Designing a minibinder against an archaeal IrrE N-terminal-like protein

The binder covers a long stretch of the target's surface, from a greasy N-terminal segment dotted with arginines, across strands and a tryptophan-bearing loop, to aromatic loops further along the chain. The target is an IrrE N-terminal-like domain-containing protein from unclassified Candidatus Bathyarchaeota, possibly just one domain of it. The binder is an 86-residue helical miniprotein with a C-terminal tail.

Target sequence: MVRALHFVQRLRLFELLPFKAPTRPFTDCFGGLEKVEAVRQIFGERTEEVLRNLRVEFTWMRGYMRVSNVDGHLIVSSYYVNNGDKVDVYLDLIHELVHVKQFIEGKKLFDSDYSYAERPTEVQAYQHAVEEARRLGLSDERICKYLKTEWMSNESLKQLARVLKVKCPH

Starting binder: MDYFEEIEEATLEAVREEKDELSQEQAFEAVYRLMILLAPELREEAESEEEYQEMLDELLKVARRVFRKIPEIYGSDQPYPGWEDN

In silico complex, binder last:
Amino acid sequence: MVRALHFVQRLRLFELLPFKAPTRPFTDCFGGLEKVEAVRQIFGERTEEVLRNLRVEFTWMRGYMRVSNVDGHLIVSSYYVNNGDKVDVYLDLIHELVHVKQFIEGKKLFDSDYSYAERPTEVQAYQHAVEEARRLGLSDERICKYLKTEWMSNESLKQLARVLKVKCPH
Amino acid sequence: MDYFEEIEEATLEAVREEKDELSQEQAFEAVYRLMILLAPELREEAESEEEYQEMLDELLKVARRVFRKIPEIYGSDQPYPGWEDN
Repeated sequence: MVRALHFVQRLRLFELLPFKAPTRPFTDCFGGLEKVEAVRQIFGERTEEVLRNLRVEFTWMRGYMRVSNVDGHLIVSSYYVNNGDKVDVYLDLIHELVHVKQFIEGKKLFDSDYSYAERPTEVQAYQHAVEEARRLGLSDERICKYLKTEWMSNESLKQLARVLKVKCPH
Repeated sequence: MDYFEEIEEATLEAVREEKDELSQEQAFEAVYRLMILLAPELREEAESEEEYQEMLDELLKVARRVFRKIPEIYGSDQPYPGWEDN
């Protein structure tokens, strides 16, 4: 019971930045999204091209989804996709695809000049997800449940909901 | 101190030692990659598949705690925006 500890003690974190995990084509993992109106609103005429070139990393770590700041590929928790609420997973795909567009446009996805709930890139991504949630007929209560994550404080959730015009209880 | 607490402390110490060489974003990404690379090390240590899965559950708890502490180490109140479970 010492291999993992010694691994941590021997390496500098800087040396890990070049490491790349294996990826798969997005279209092999999530079929049919190129025909979804919400996705076409994100990428326009480039929808098929972007999705065809998009790569996905599946991870054992339990989380949700994110876009790599290095090369713009999608990182997805296998646990979340297999065990999460399917509507939440779909809305998160919409959210992260907005981040793919933002990456392609050269925007900074991490911007310390803003709190998370006020960051323009996050607000834009959530706006697309919330618009899709409303198109699906979800209530404000259900949308608020989607927005609430275990790491988000009640204050941050209220701020985000206000910006997105979602009425959260309390 | 149990094994995963030692891993957590060693990881946090690495972040503290390298914070002047890594941006907050780079520290988060490096720790993420570390967790990916630690999984095969734990597989080599485990005596059964059940023990391996238990070890991964503990490593996930370590990762979550470390991700929450990175902003503190950098004097920041900004969570990492690309991973909402952090």

Every structure and outcome here is computed, and none comes from an experiment. Each design makes its changes to the binder that ranks best so far, the current lead, and is compared with it.

1. L42F, in helix 2, is predicted to bind about as well as the starting binder, which remains the current lead. Leucine and phenylalanine both rest against target A4, so the larger ring finds no new partner.

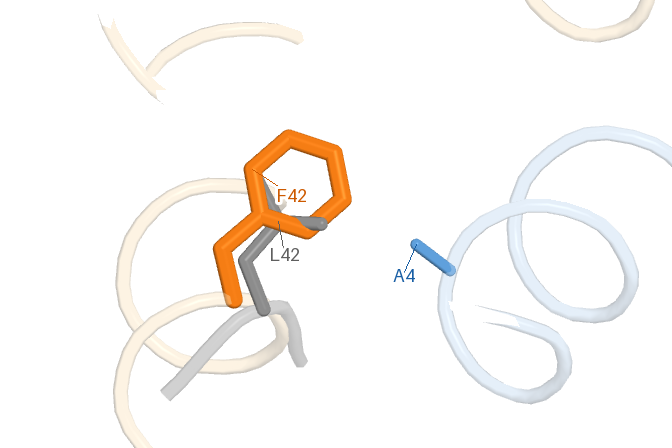
Binder L42F beside target A4, with the old side chain gray, the new one orange and the target blue. The close-ups each come from a single predicted structure, whose polar contacts are dashed; the text goes by what most predictions agree on, which may be fewer bonds.

2. A30V, in helix 2, is predicted to bind better and is carried forward. Alanine reaches only target L13, whereas valine touches L13, L16 and L17. Its extra methyl groups probably fill spare room in this leucine cluster. Binder R33 also gains a hydrogen bond to the target L16 backbone.

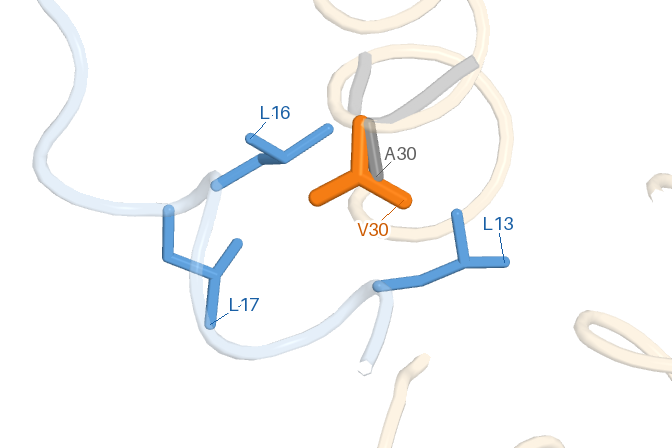
A30V with target L13, L16 and L17.

3. Together, F28Y in helix 2 and W83F and D85L in the tail leave predicted binding about level, and are not kept. Y28 meets target F110 as phenylalanine does. Position 83 trades target M61, R62 and G63 for a faint touch on Y64, while L85 picks up target R66. A level result may hide opposing effects.

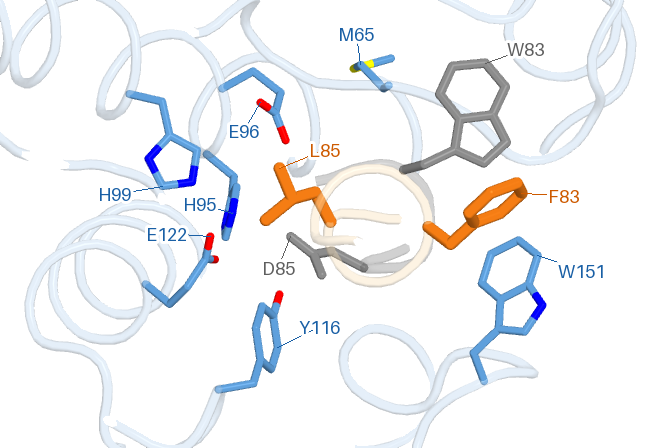
D85L and W83F near target M65, H95, E96, Y116 and W151.

4. L22V, in the loop after helix 1, makes no real difference to predicted binding, so leucine stays. The shorter valine holds on to target F14 but loses L17, suggesting that this second contact is dispensable or offset by gains elsewhere.

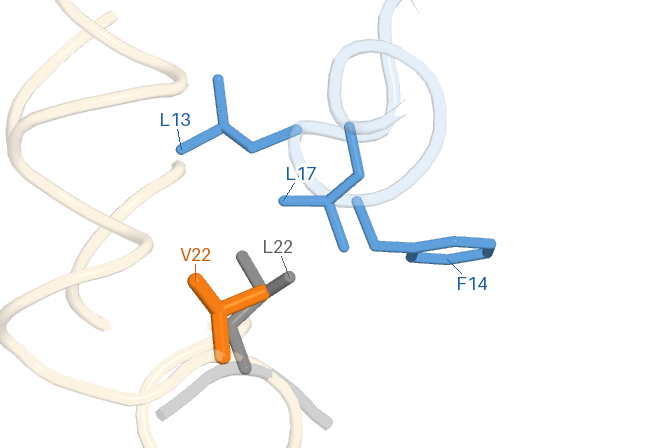
L22V with target L13, F14 and L17.

5. With E18K, E44K and L56Y, one in each helix, the design is predicted to bind far worse. The model cannot place it reliably, so only the old contacts are informative: E18 hydrogen bonds to the backbone of target L13 and F14, E44 lies against target R3, and L56 against target W60. Lysines beside target R12 and R3 could be repelled, but no single change can be blamed.

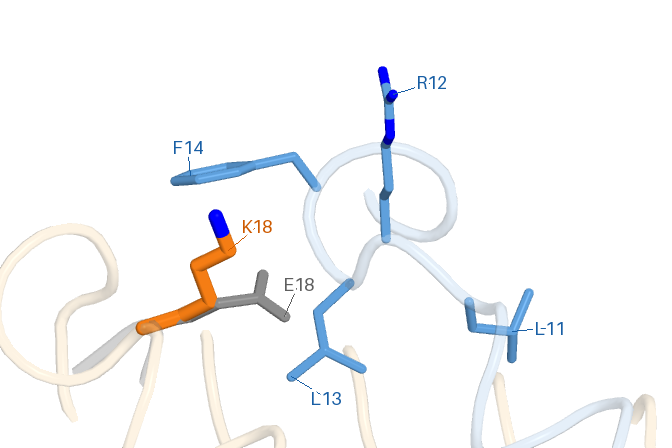
E18K with target L11, R12, L13 and F14.

6. M35R, in helix 2, is predicted to bind far worse, with no trustworthy bound arrangement. Methionine only grazes target W60 and M61, which hardly explains so large a loss. A bulky, charged arginine may be hard to accommodate beside these nonpolar groups, or may disturb the binder's own fold.

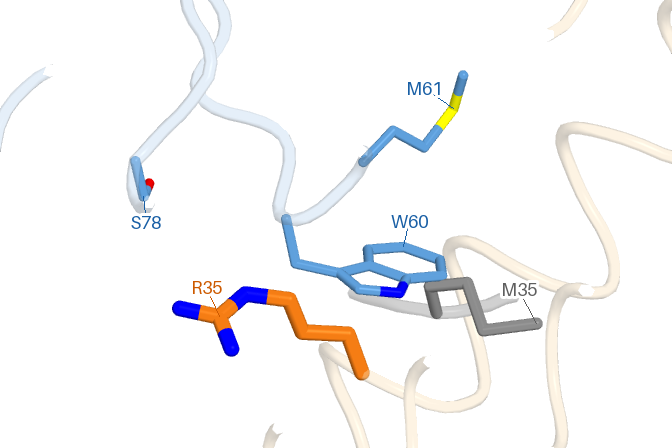
M35R with target W60, M61 and S78.

7. A14G in helix 1, combined with Y32K and E45D in helix 2, is predicted to bind far worse. G14 nearly loses target L13. Y32 hydrogen bonds to target E57 and T59 and leans on M61, whereas lysine puts its positive charge near target R66. D45 swaps backbone hydrogen bonds to target R3 and A4 for one to V2. Any of these could contribute.

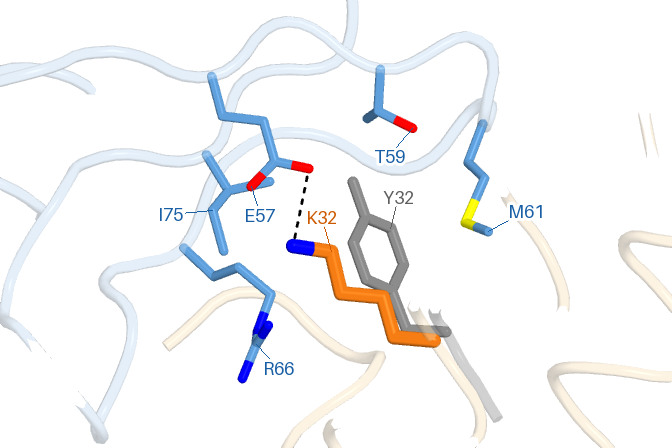
Y32K with target E57, T59, M61, R66 and I75.

8. W83F on its own is predicted to bind better and joins the current lead. Tryptophan lies across target M61, R62 and G63. Phenylalanine keeps M61, adds Y64 and makes a backbone hydrogen bond to target W151, while binder G82 pairs with the target M65 backbone. The smaller ring seems to let the tail settle differently. In design 3, the accompanying changes may have masked this benefit.

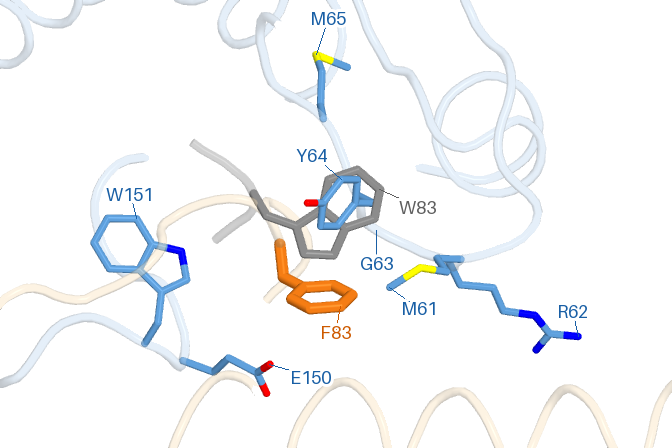
W83F with target residues M61 to M65, E150 and W151.

9. E25R and I36Y in helix 2, plus E84T in the tail, are predicted to bind better, and all are carried forward. R25 stays against target N69 and F110, though the hydrogen bond to N69 goes. Y36 keeps target F19 and adds A21. E84 sits uncomfortably near target D92 and E96, whereas neutral threonine hydrogen bonds to D92. Relieving that repulsion is a plausible benefit, but the credit belongs to the set.

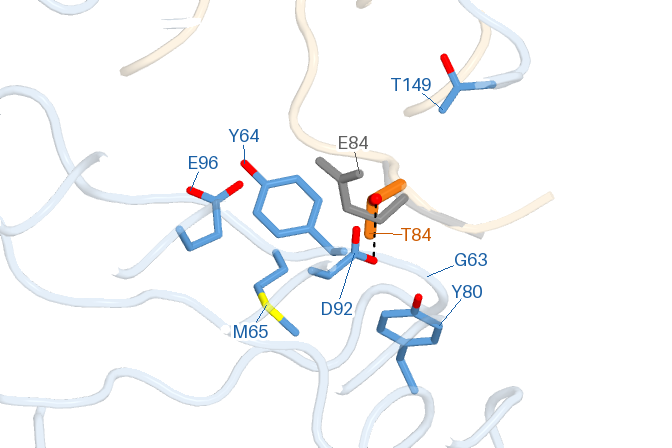
E84T with target G63, Y80, D92 and E96.

10. F28L is predicted to bind far worse. Phenylalanine sits against target F110, but leucine finds no lasting partner, and binder Q24 loses F110 too. Since tyrosine keeps this contact in design 3, the reach and flat face of an aromatic ring probably matter here.

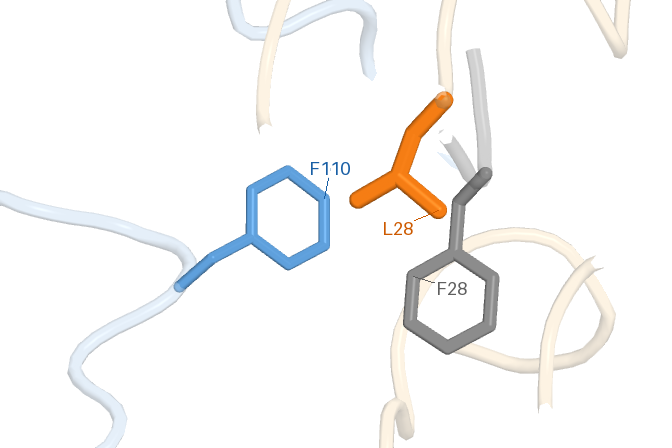
F28L beside target F110.

11. For L42Y, the prediction is worse binding. Tyrosine only brushes target A4, where leucine sits firmly, and binder Y3 loses hydrogen bonds to the backbone of target V2 and A4. Phenylalanine is tolerated in design 1, so the added hydroxyl may be the problem, although the rest of the binder also differs.

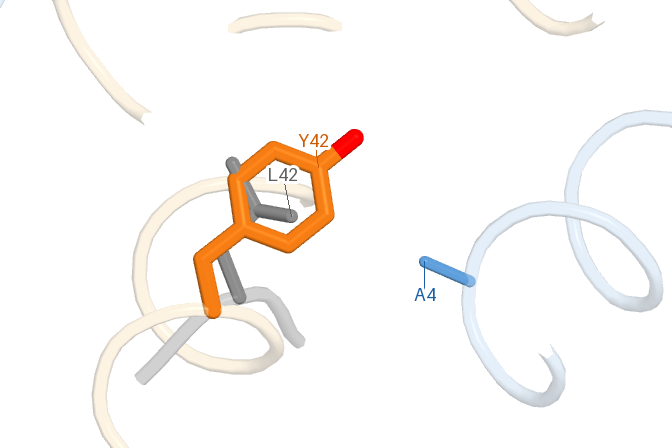
L42Y beside target A4.

12. The combination of E18A, R25F and, at the tail's tip, N86R is predicted to bind far worse. A18 gives up the salt bridge to target R12 and the backbone hydrogen bonds to L13 and F14. F25 loses target N69 and F110. R86 gains a salt bridge to target D92 and contacts with Y64, Y126 and Y146, yet even this well-connected tip does not rescue the design.

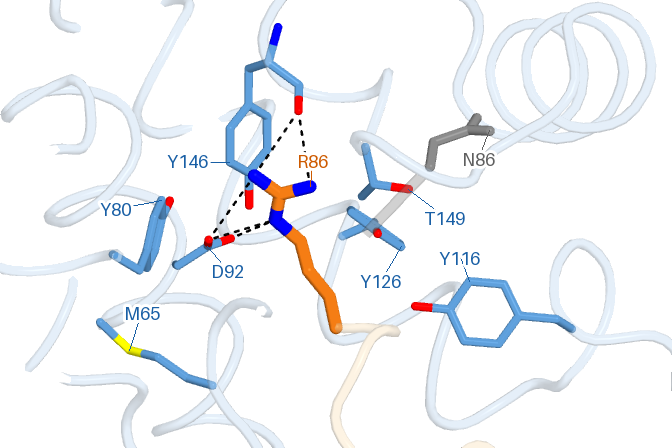
N86R near target Y80, D92, Y126 and Y146, with the old binder laid onto the new pose.

13. D77E, in the tail, is predicted to bind far worse. Aspartate only skims target S115, and glutamate makes no stable contact, so direct contacts do not explain the result. Binder Q24 and F28 both lose target F110, hinting that the longer side chain shifts how the binder sits.

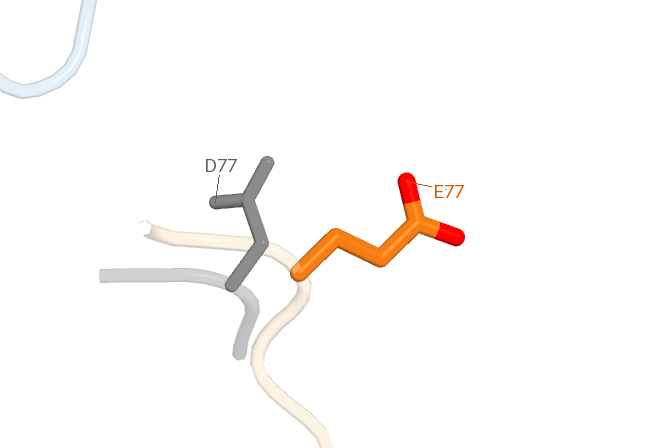
D77E, with the old binder laid onto the new pose and no target residue close enough to draw.

14. E18K and E44H, with L60I in helix 3, are predicted to bind far worse, and no reliable complex emerges. In the current lead, E18 pairs with target R12, E44 touches target R3, and L60 spans target W60, M61 and R62. The charge reversal shared with design 5 is a suspect, but it is not tested alone.

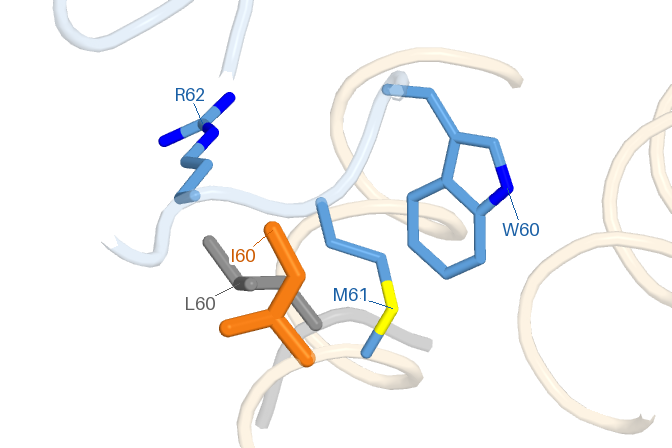
L60I with target W60, M61 and R62.

15. E45F is predicted to bind far worse. Glutamate hydrogen bonds to the backbone of target V2, R3 and A4, probably capping the exposed amides at the start of that helix. Phenylalanine cannot do this and touches only target M1. Binder E41 also loses its salt bridge to target R3.

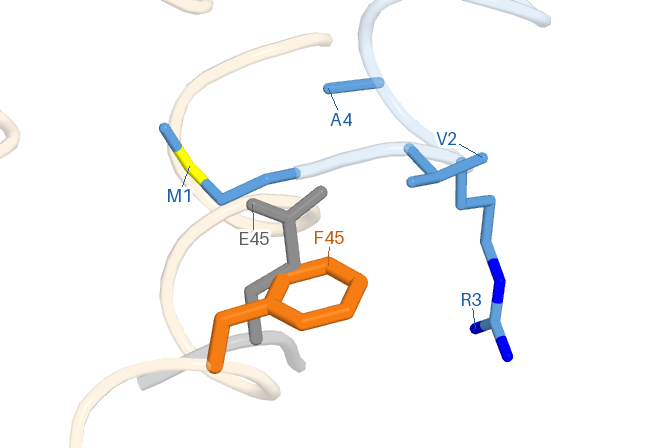
E45F with target M1, V2, R3 and A4.

16. With F83L, the design is predicted to bind far worse. Leucine keeps none of phenylalanine's contacts with target M61, Y64 and W151, and binder Q24, R25 and F28 all come away from target F110. Taken with design 8, this suggests that the site suits an aromatic ring, preferably a compact one.

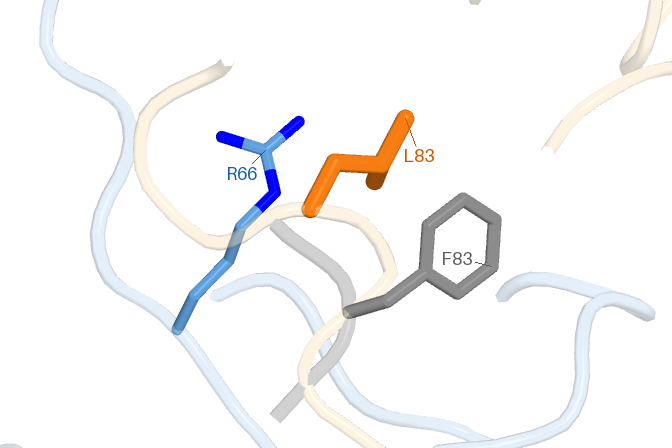
F83L and target R66, with the old binder laid onto the new pose.

17. E18D, E41Y and L60V, one in each helix, are predicted to bind far worse. D18 keeps the salt bridge to target R12 and the backbone hydrogen bonds. Y41 still touches target R3, A4 and F7 but cannot form the salt bridge to R3. V60 retains target W60 while losing M61 and R62. The latter two changes look more costly, though neither is isolated.

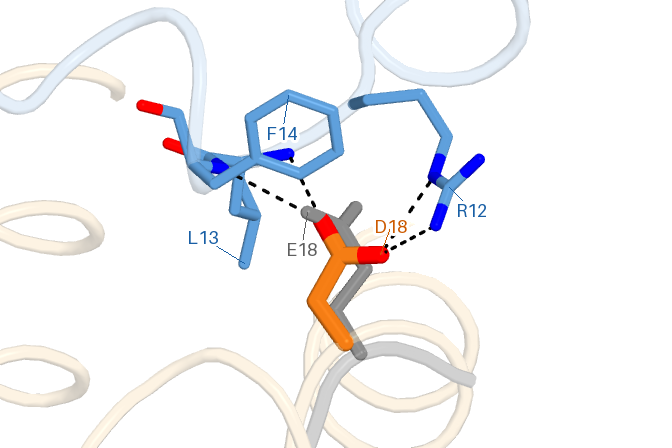
E18D near target R12, L13 and F14, with the old binder laid onto the new pose.

The best overall is design 9, carrying E25R, A30V, I36Y, W83F and E84T. It is predicted to bind far better than the starting binder, with a confidently modelled interface.

Final binder: MDYFEEIEEATLEAVREEKDELSQRQAFEVVYRLMYLLAPELREEAESEEEYQEMLDELLKVARRVFRKIPEIYGSDQPYPGFTDN

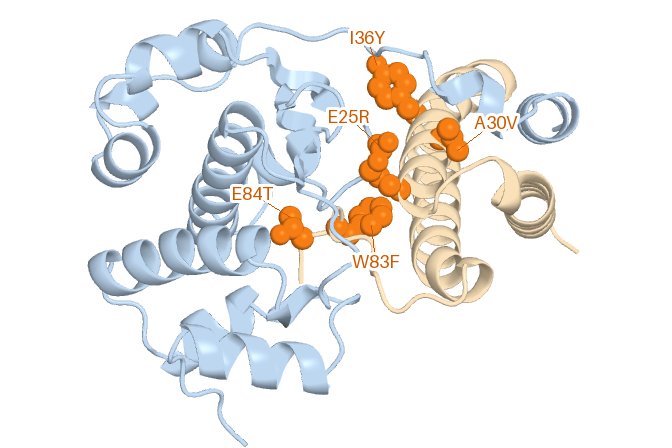
The whole final complex, with the target pale blue, the binder pale orange and the side chains that differ from the start as orange spheres.

For this target, the predictions favor nonpolar side chains along the N-terminal segment, with acids at its edges. Binder V30 fits the target's L13, L16 and L17 cluster better than alanine does, while binder L34, L37 and L38 cover the area around target F7. Binder E45 holds the target's N-terminal backbone. The cases for acids at binder 18 and 41, facing target R12 and R3, rest on combined changes and are less certain.

Further along, the predictions favor an aromatic ring at binder 28 against target F110, and phenylalanine at binder 83 against target M61 and Y64. With weaker evidence, they also support binder Y32 on the target's strands, binder L60 on the W60 loop, and a neutral hydrogen-bond donor at binder 84 beside target D92.

They disfavor leucine at binder 28 or 83, arginine at 35, tyrosine at 42, phenylalanine at 45 and glutamate at 77, and they suggest caution with lysines near the target's arginines. Lost contact with target F110 recurs among the designs predicted to bind far worse, so it is worth watching even when the change lies elsewhere.